The target was an (S)-ureidoglycine aminohydrolase cupin domain-containing protein from Pseudomonadota.

Target sequence: MKDQATAPAFVLFGQPEVEKVTKPTTERLVSGEAKEGVWLYCDDAQTGSKFGQWDCTEGRFRVTMEGYTEFCHILEGEAEITVLASGETRTVKAGDSFVMQAGLEMEWHVPRYIRKSFVVSSLV

Starting minibinder sequence: QTLLKELEGMTVEQMLVFYLVDELIYRLKRAIKKAKKKGDKKEERKLKKILKKVEKEKERRAKQ

Here is the predicted structure of the unmutated complex.
């Protein structure tokens, strides 16, 4: 029986480029548009992991890590991330890598544009 | 508040490009509660239809 959730054994992002899916507006938009797009390269339902790229236009929006952890590597642009519990703000920019652990509550400010590669892992 | 507007016109597969399935279920249930409190029966009905589709897809993936 063919497992419809079977991910390819090897996936090279961008070769070929997959269809980008966009969203018109995020639920927790604070200001601007923050129009999001995702290139989903691998969706492994067996491990609860998603692998791909994401981009976002100018805007401010809230993010809560609801039951998942995410690794990010910024490919282009920048964002300011404010951790709501402490009020601390960090800038992430092209070349940076970071992790957002489950339960983290943040505000993102994208001043112009940002694109990243990501891995999202759900807590099963 | 605007979750319905985000999701209208999307297939469940497109929704799950942006959301983990359990995350989306959680957000839909919250939005349904808000619609009930406002007495917005149209929004409540539409959100419940989406929730059913997402729950069906979750079951489908769990059988793999």
């Amino acid at each position: 029986m063919k497992d419809q959730a079977t991910a390819p054994a090897f996936v090279l992002f961008g070769q070929p480029e997959v269809e980008k899916v966009t969203k018109p507006t995020t639920e927790r938009l604070v200001s601007g548009e923050a129009k999001e797009g995702v290139w989903l390269y691998c969706d492994d339902a067996q491990t609860g992991s998603k692998f791909g790229q994401w981009d976002c236009t100018e805007g401010r929006f809230r993010v809560t890590m609801e039951g998942y952890t995410e690794f990010c590597h910024i490919l282009e642009g920048e964002a300011e991330i404010t951790v709501l519990a402490s009020g601390e703000t960090r800038t992430v920019k092209a070349g940076d890598s970071f992790v957002m652990q489950a339960g983290l509550e943040m505000e993102w400010h994208v001043p112009r544009y940002i694109r990243k590669s990501f891995v999202v892992s759900s807590l099963v | 508040q605007t979750l319905l507007k985000e999701l209208e016109g999307m297939t469940v597969e497109q929704m799950l490009v942006f959301y983990l399935v359990d995350e989306l279920i959680y957000r839909l249930k919250r939005a349904i509660k808000k619609a009930k409190k406002k007495g917005d029966k149209k929004e409540e009905r539409k959100l419940k239809k989406i929730l059913k589709k997402v729950e069906k897809e979750k079951e489908r993936r769990a059988k793999q």

All structures and binding effects described here were predicted by computation, and none was measured in a laboratory.

The first mutant, Glu6Lys + Leu16Asp, had weaker predicted binding. In the binder's first helix, Glu6 had formed a salt bridge with target Lys23 and a hydrogen bond to the backbone of target Glu27. In the second, Leu16 had bonded through its backbone to target Lys50. The mutant could not be placed reliably, but a lysine facing Lys23 plausibly turned attraction into repulsion.

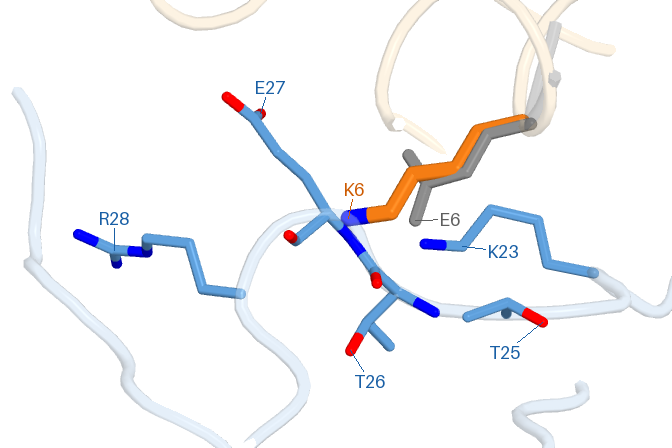
Glu6Lys on the parent's pose, with the old side chain gray, the new one orange and target residues, including Lys23 and Glu27, blue. Throughout, dashed lines are the polar contacts of just the one model drawn; some don't hold up in repeat predictions, and the text doesn't count them.

Phe18Met + Gln64Trp also weakened predicted binding. Phe18, in the second helix, had lain across target strand residues Val21 to Lys23 and Glu36 to Val38, while the terminal Gln64 had touched target Gln4 and Ala5. No dependable pose emerged; flexible methionine may have covered those strands less well than a flat ring.

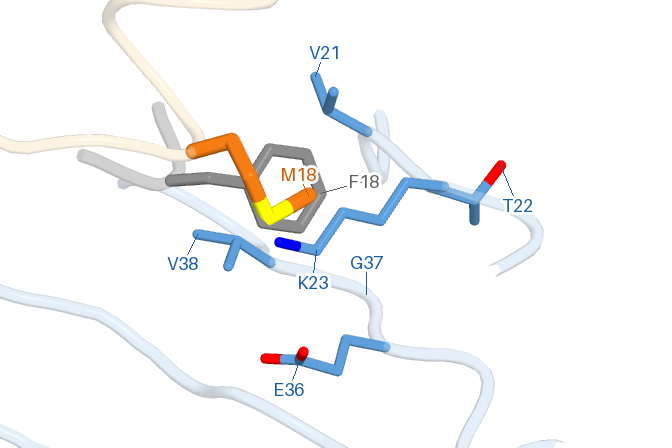
Phe18Met with target Val21, Lys23, Glu36 and Val38.

With Phe18Asp + Gln64Tyr, predicted binding was far weaker. The binder's placement was uncertain, but burying a carboxylate against the target's valines would probably be costly. The contribution of Gln64Tyr could not be separated.

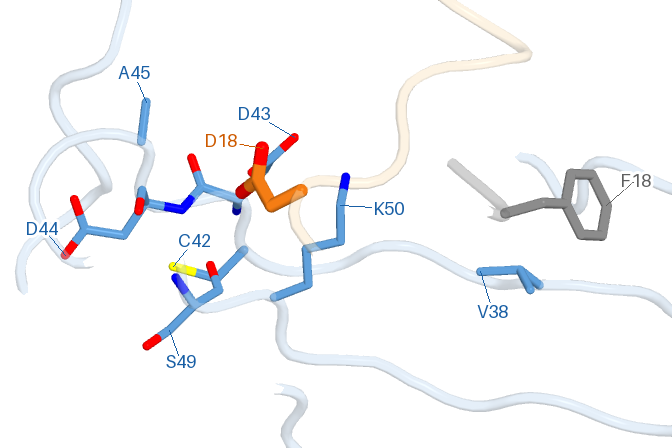
Phe18Asp on the parent's pose, with target Val38, Asp43 and Lys50.

Leu3Phe left predicted binding about the same and was not kept. Either side chain at this first-helix position rested against target Glu27, so the larger ring apparently added little.

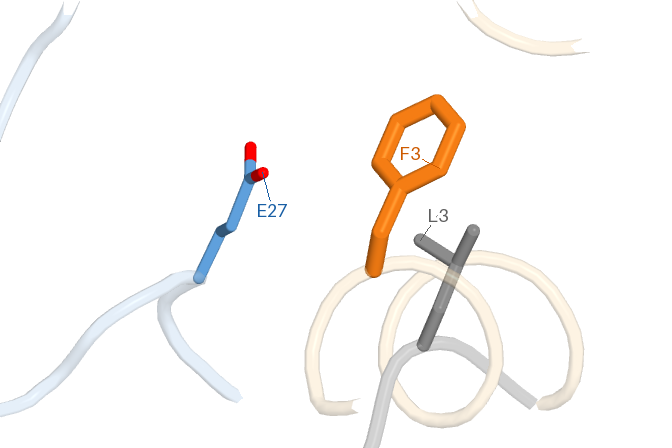
Leu3Phe beside target Glu27.

Thr2Tyr + Gln64Ile made little difference to predicted binding. In the binder's opening loop, tyrosine reached target Arg28, where threonine had only grazed target Thr26 and Glu27. Isoleucine gave up the hydrogen bond to target Ala5. That tolerance suggested Phe18 mattered more than Gln64 in the earlier pairs.

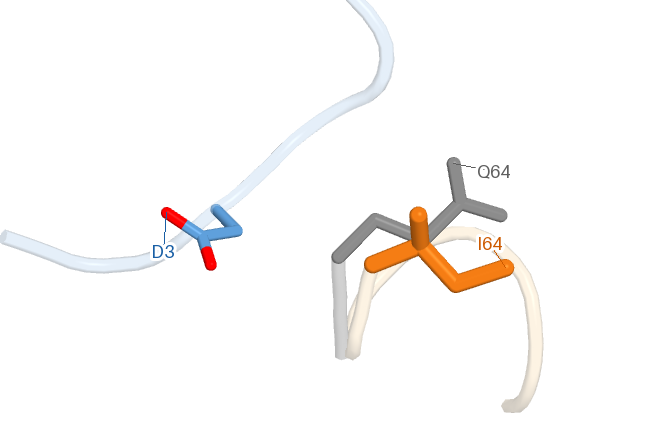
Gln64Ile near target Asp3, with the parent laid onto the mutant's pose.

Predicted binding was weaker for Glu6Arg + Glu23Asp. Binder Glu23, in the third helix, had leaned on target Tyr68. Shortening it, or reversing the charge opposite target Lys23, could have been responsible, but there was no trustworthy pose to inspect.

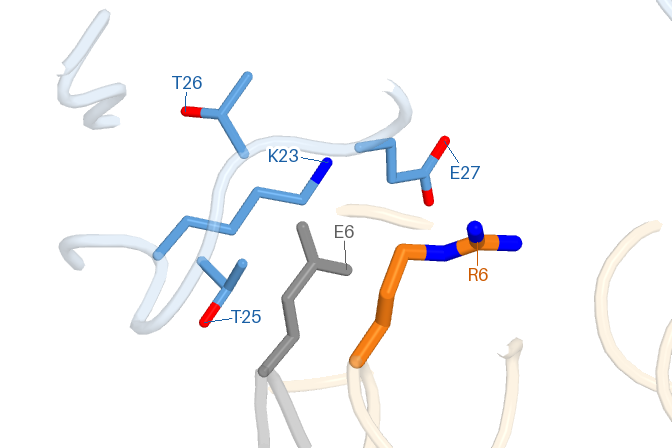
Glu6Arg with target Lys23, Thr25, Thr26 and Glu27.

Glu6Phe alone weakened predicted binding. Although its geometry remained unresolved, phenylalanine could supply neither the salt bridge nor a side-chain hydrogen bond, suggesting that this site needed polar chemistry more than bulk.

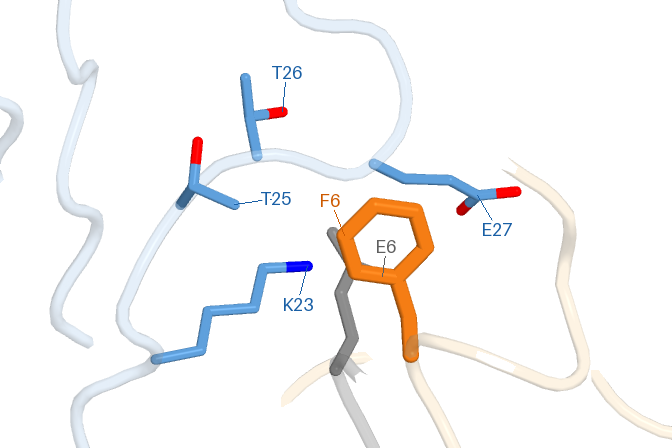
Glu6Phe with target Lys23 and Thr25 to Glu27.

Thr2Ser strengthened predicted binding, and this mutant replaced the starting design as the parent sequence. Where threonine had made only glancing contact, serine formed a backbone hydrogen bond to target Thr26. Removing the methyl group may have let the binder's loop settle closer.

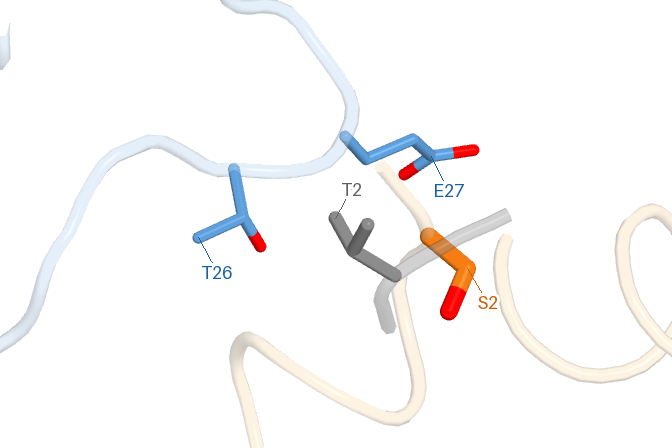
Thr2Ser beside target Thr26 and Glu27.

Leu3Lys + Arg27Ala made predicted binding far weaker. Binder Leu3 had rested on target Glu27, and third-helix Arg27 had sat near target Arg28. Any relief of that repulsion was apparently outweighed, perhaps by lost packing or lost positive charge near target Glu27 and Glu66. The mutant's pose was too uncertain to tell.

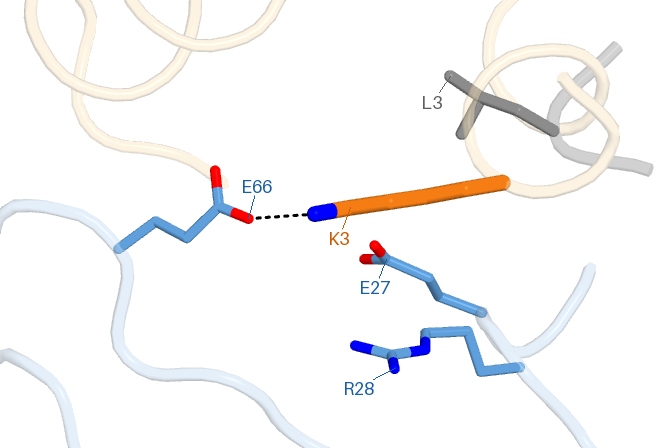
Leu3Lys with target Glu27, Arg28 and Glu66.

Predicted binding was essentially unchanged by Val17Ala + Leu20Met, so the parent sequence stood. In the second helix, alanine kept valine's contacts with target Val21 and Leu40 but lost Val38. In the following loop, methionine retained target Lys50, Tyr68 and Val120 and added Ser122. A loss and a gain may have cancelled.

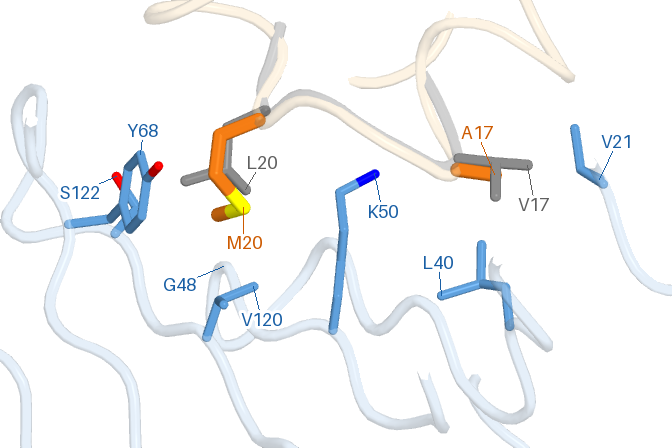
Val17Ala + Leu20Met with target Val21, Leu40, Lys50, Tyr68, Val120 and Ser122.

Phe18Lys + Glu23Trp gave far weaker predicted binding. It put a charge where the binder's ring had covered the target strands, and replaced a glutamate that hydrogen-bonded to target Tyr68 in the parent sequence. With no reliable structure, either change remained a plausible cause.

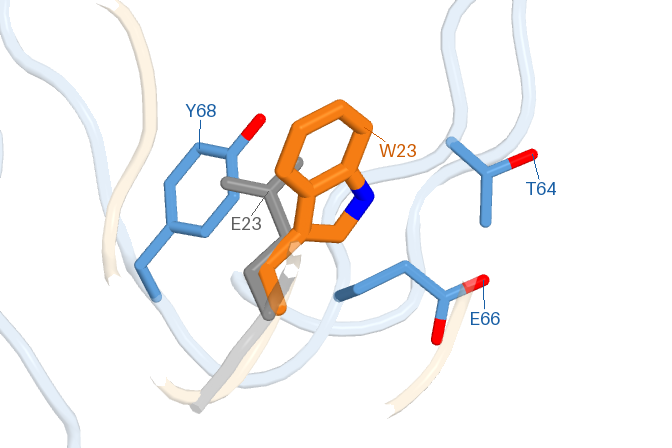
Glu23Trp on the parent's pose, with target Thr64, Glu66 and Tyr68.

Glu23Tyr by itself weakened predicted binding. Tyrosine packed against target Glu66, Gly67 and Tyr68, trading the hydrogen bond to Tyr68 for one to the Glu66 backbone. The binder shifted, losing its Ser2 hydrogen bond and Glu6 salt bridge, so accommodating the ring seemed to cost contacts elsewhere.

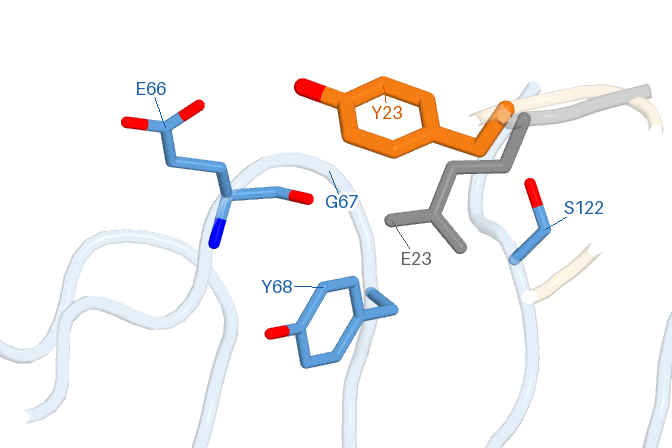
Glu23Tyr with target Glu66, Gly67 and Tyr68, the parent laid onto the mutant's pose.

For Leu16Glu + Arg61Asn, predicted binding was weaker. The backbone bond from binder position 16 to target Lys50 survived, but the salt bridge from fourth-helix Arg61 to target Asp43 disappeared, as did the binder's Ser2 hydrogen bond. Those losses may have mattered, although neither substitution was tested alone.

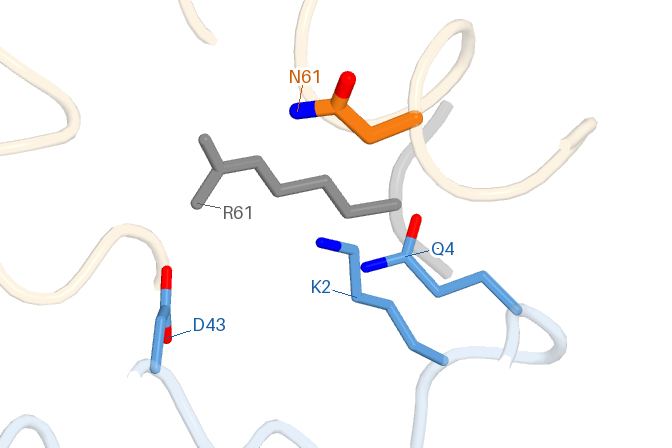
Arg61Asn with target Lys2, Gln4 and Asp43.

Glu6Arg, this time alone, made predicted binding far weaker. No pose was convincing, but the result fitted the loss of an anchor: a positive side chain had replaced the salt-bridge partner of target Lys23.

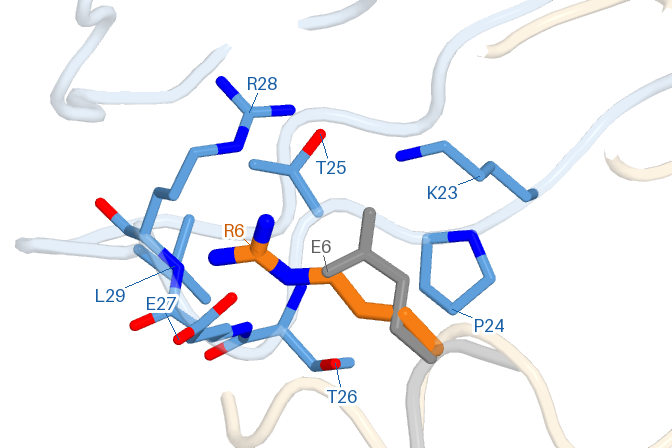
Glu6Arg on the parent's pose, with target Lys23 to Leu29.

Gln1Pro + Arg60Leu produced stronger predicted binding, and both substitutions entered the parent sequence. At the binder's N-terminus, proline packed against target Thr25 and Leu29, whereas glutamine had touched Thr26. In the fourth helix, leucine gave up a salt bridge to target Asp3 and found no lasting contact. Proline's nonpolar packing was the more visible explanation, but its effect was not isolated.

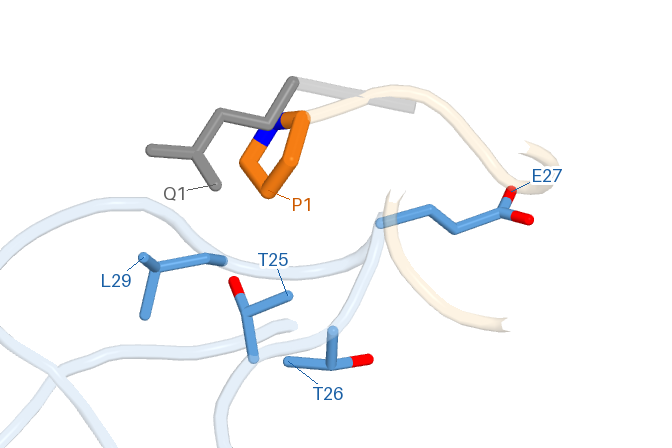
Gln1Pro with target Thr25, Thr26, Glu27 and Leu29.

Glu6Asp + Arg30Glu weakened predicted binding. Aspartate hydrogen-bonded to the target loop at Thr26 and Glu27 but no longer bridged to Lys23, suggesting that reach mattered as well as charge. Third-helix Arg30 had brushed target Glu66; its acidic replacement made no steady contact and may also have contributed.

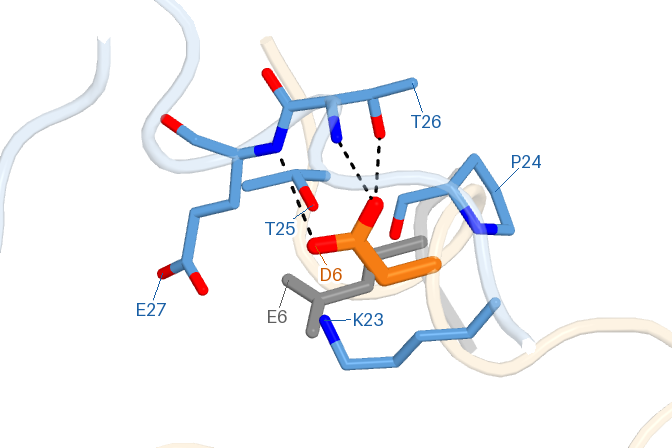
Glu6Asp with target Lys23 to Glu27.

With Val17Ala alone, predicted binding was far weaker. Alanine kept only target Val21, losing Val38 and Leu40, and probably left this hydrophobic patch underfilled. Its earlier neutral pairing with Leu20Met hinted at compensation by methionine, though the parent sequence had differed.

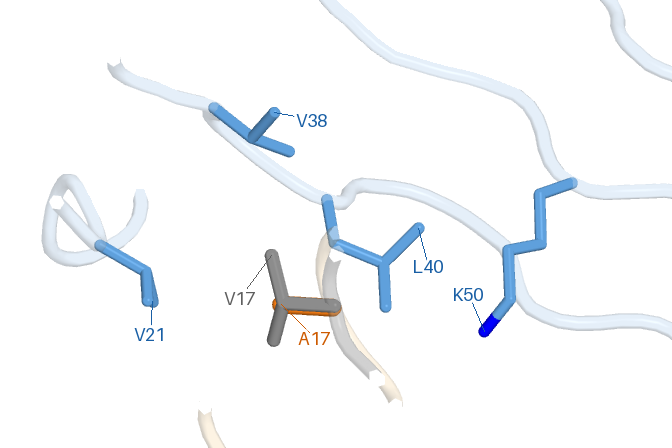
Val17Ala with target Val21, Val38, Leu40 and Lys50.

Leu20Met + Tyr26Asn strengthened predicted binding and was kept. Methionine touched the same target residues as leucine (Lys50, Tyr68, Val120 and Ser122), and third-helix position 26 only skimmed target Glu66 before and after. Nearby, binder Glu23 gained packing against target Glu66, and binder Arg27 against target Arg28, despite the like charges in each pair. These contacts did not clearly explain the gain or assign it to either substitution.

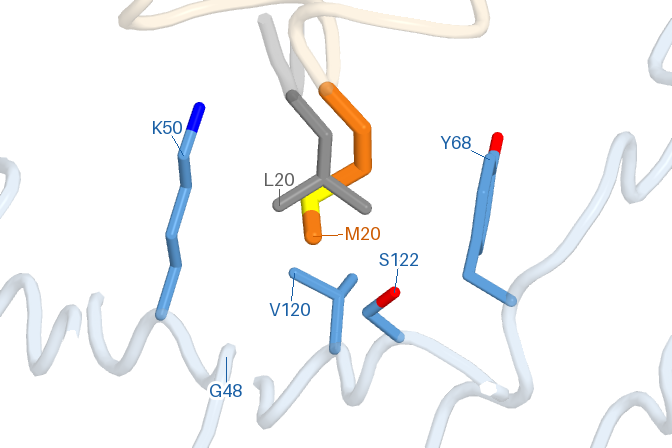
Leu20Met with target Lys50, Tyr68, Val120 and Ser122.

That mutant was the best design overall. It carried Gln1Pro + Thr2Ser + Leu20Met + Tyr26Asn + Arg60Leu, with a confidently modelled interface and far stronger predicted binding than the starting design.

Final sequence: PSLLKELEGMTVEQMLVFYMVDELINRLKRAIKKAKKKGDKKEERKLKKILKKVEKEKELRAKQ

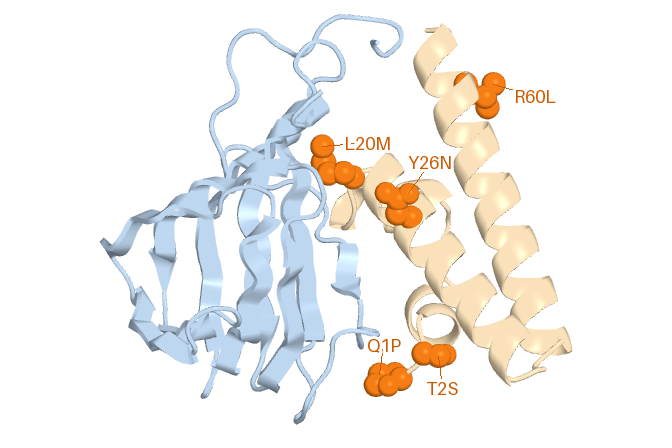
The final complex, with the target pale blue, the binder pale orange and side chains that differ from the start as orange spheres.

The predictions favored a hydrophobic centre on the target's strands: binder Val17 against target Val21, Val38 and Leu40, the ring of binder Phe18 beside it, and methionine or leucine at binder position 20 against target Tyr68 and Val120. Around that centre they favored glutamate at binder position 6, long enough to reach both target Lys23 and the Glu27 backbone, and at position 23, bonding to target Tyr68. The final model also held target Lys50 through the backbones of binder Leu16 and Tyr19, and paired target Glu66 with binder Arg27 and Arg30. At the binder's N-terminus, compact proline and serine were preferred, although Thr2Ser was the only gain shown in isolation.

The predictions disfavored shrinking binder Val17, placing a positive residue at position 6, and placing an aromatic one at position 6 or 23. On the less direct evidence of paired substitutions, they also argued against replacing Phe18, especially with a charged residue, against lysine at position 3 or an acid at 16, and against removing the binder's arginines at 27, 30 and 61.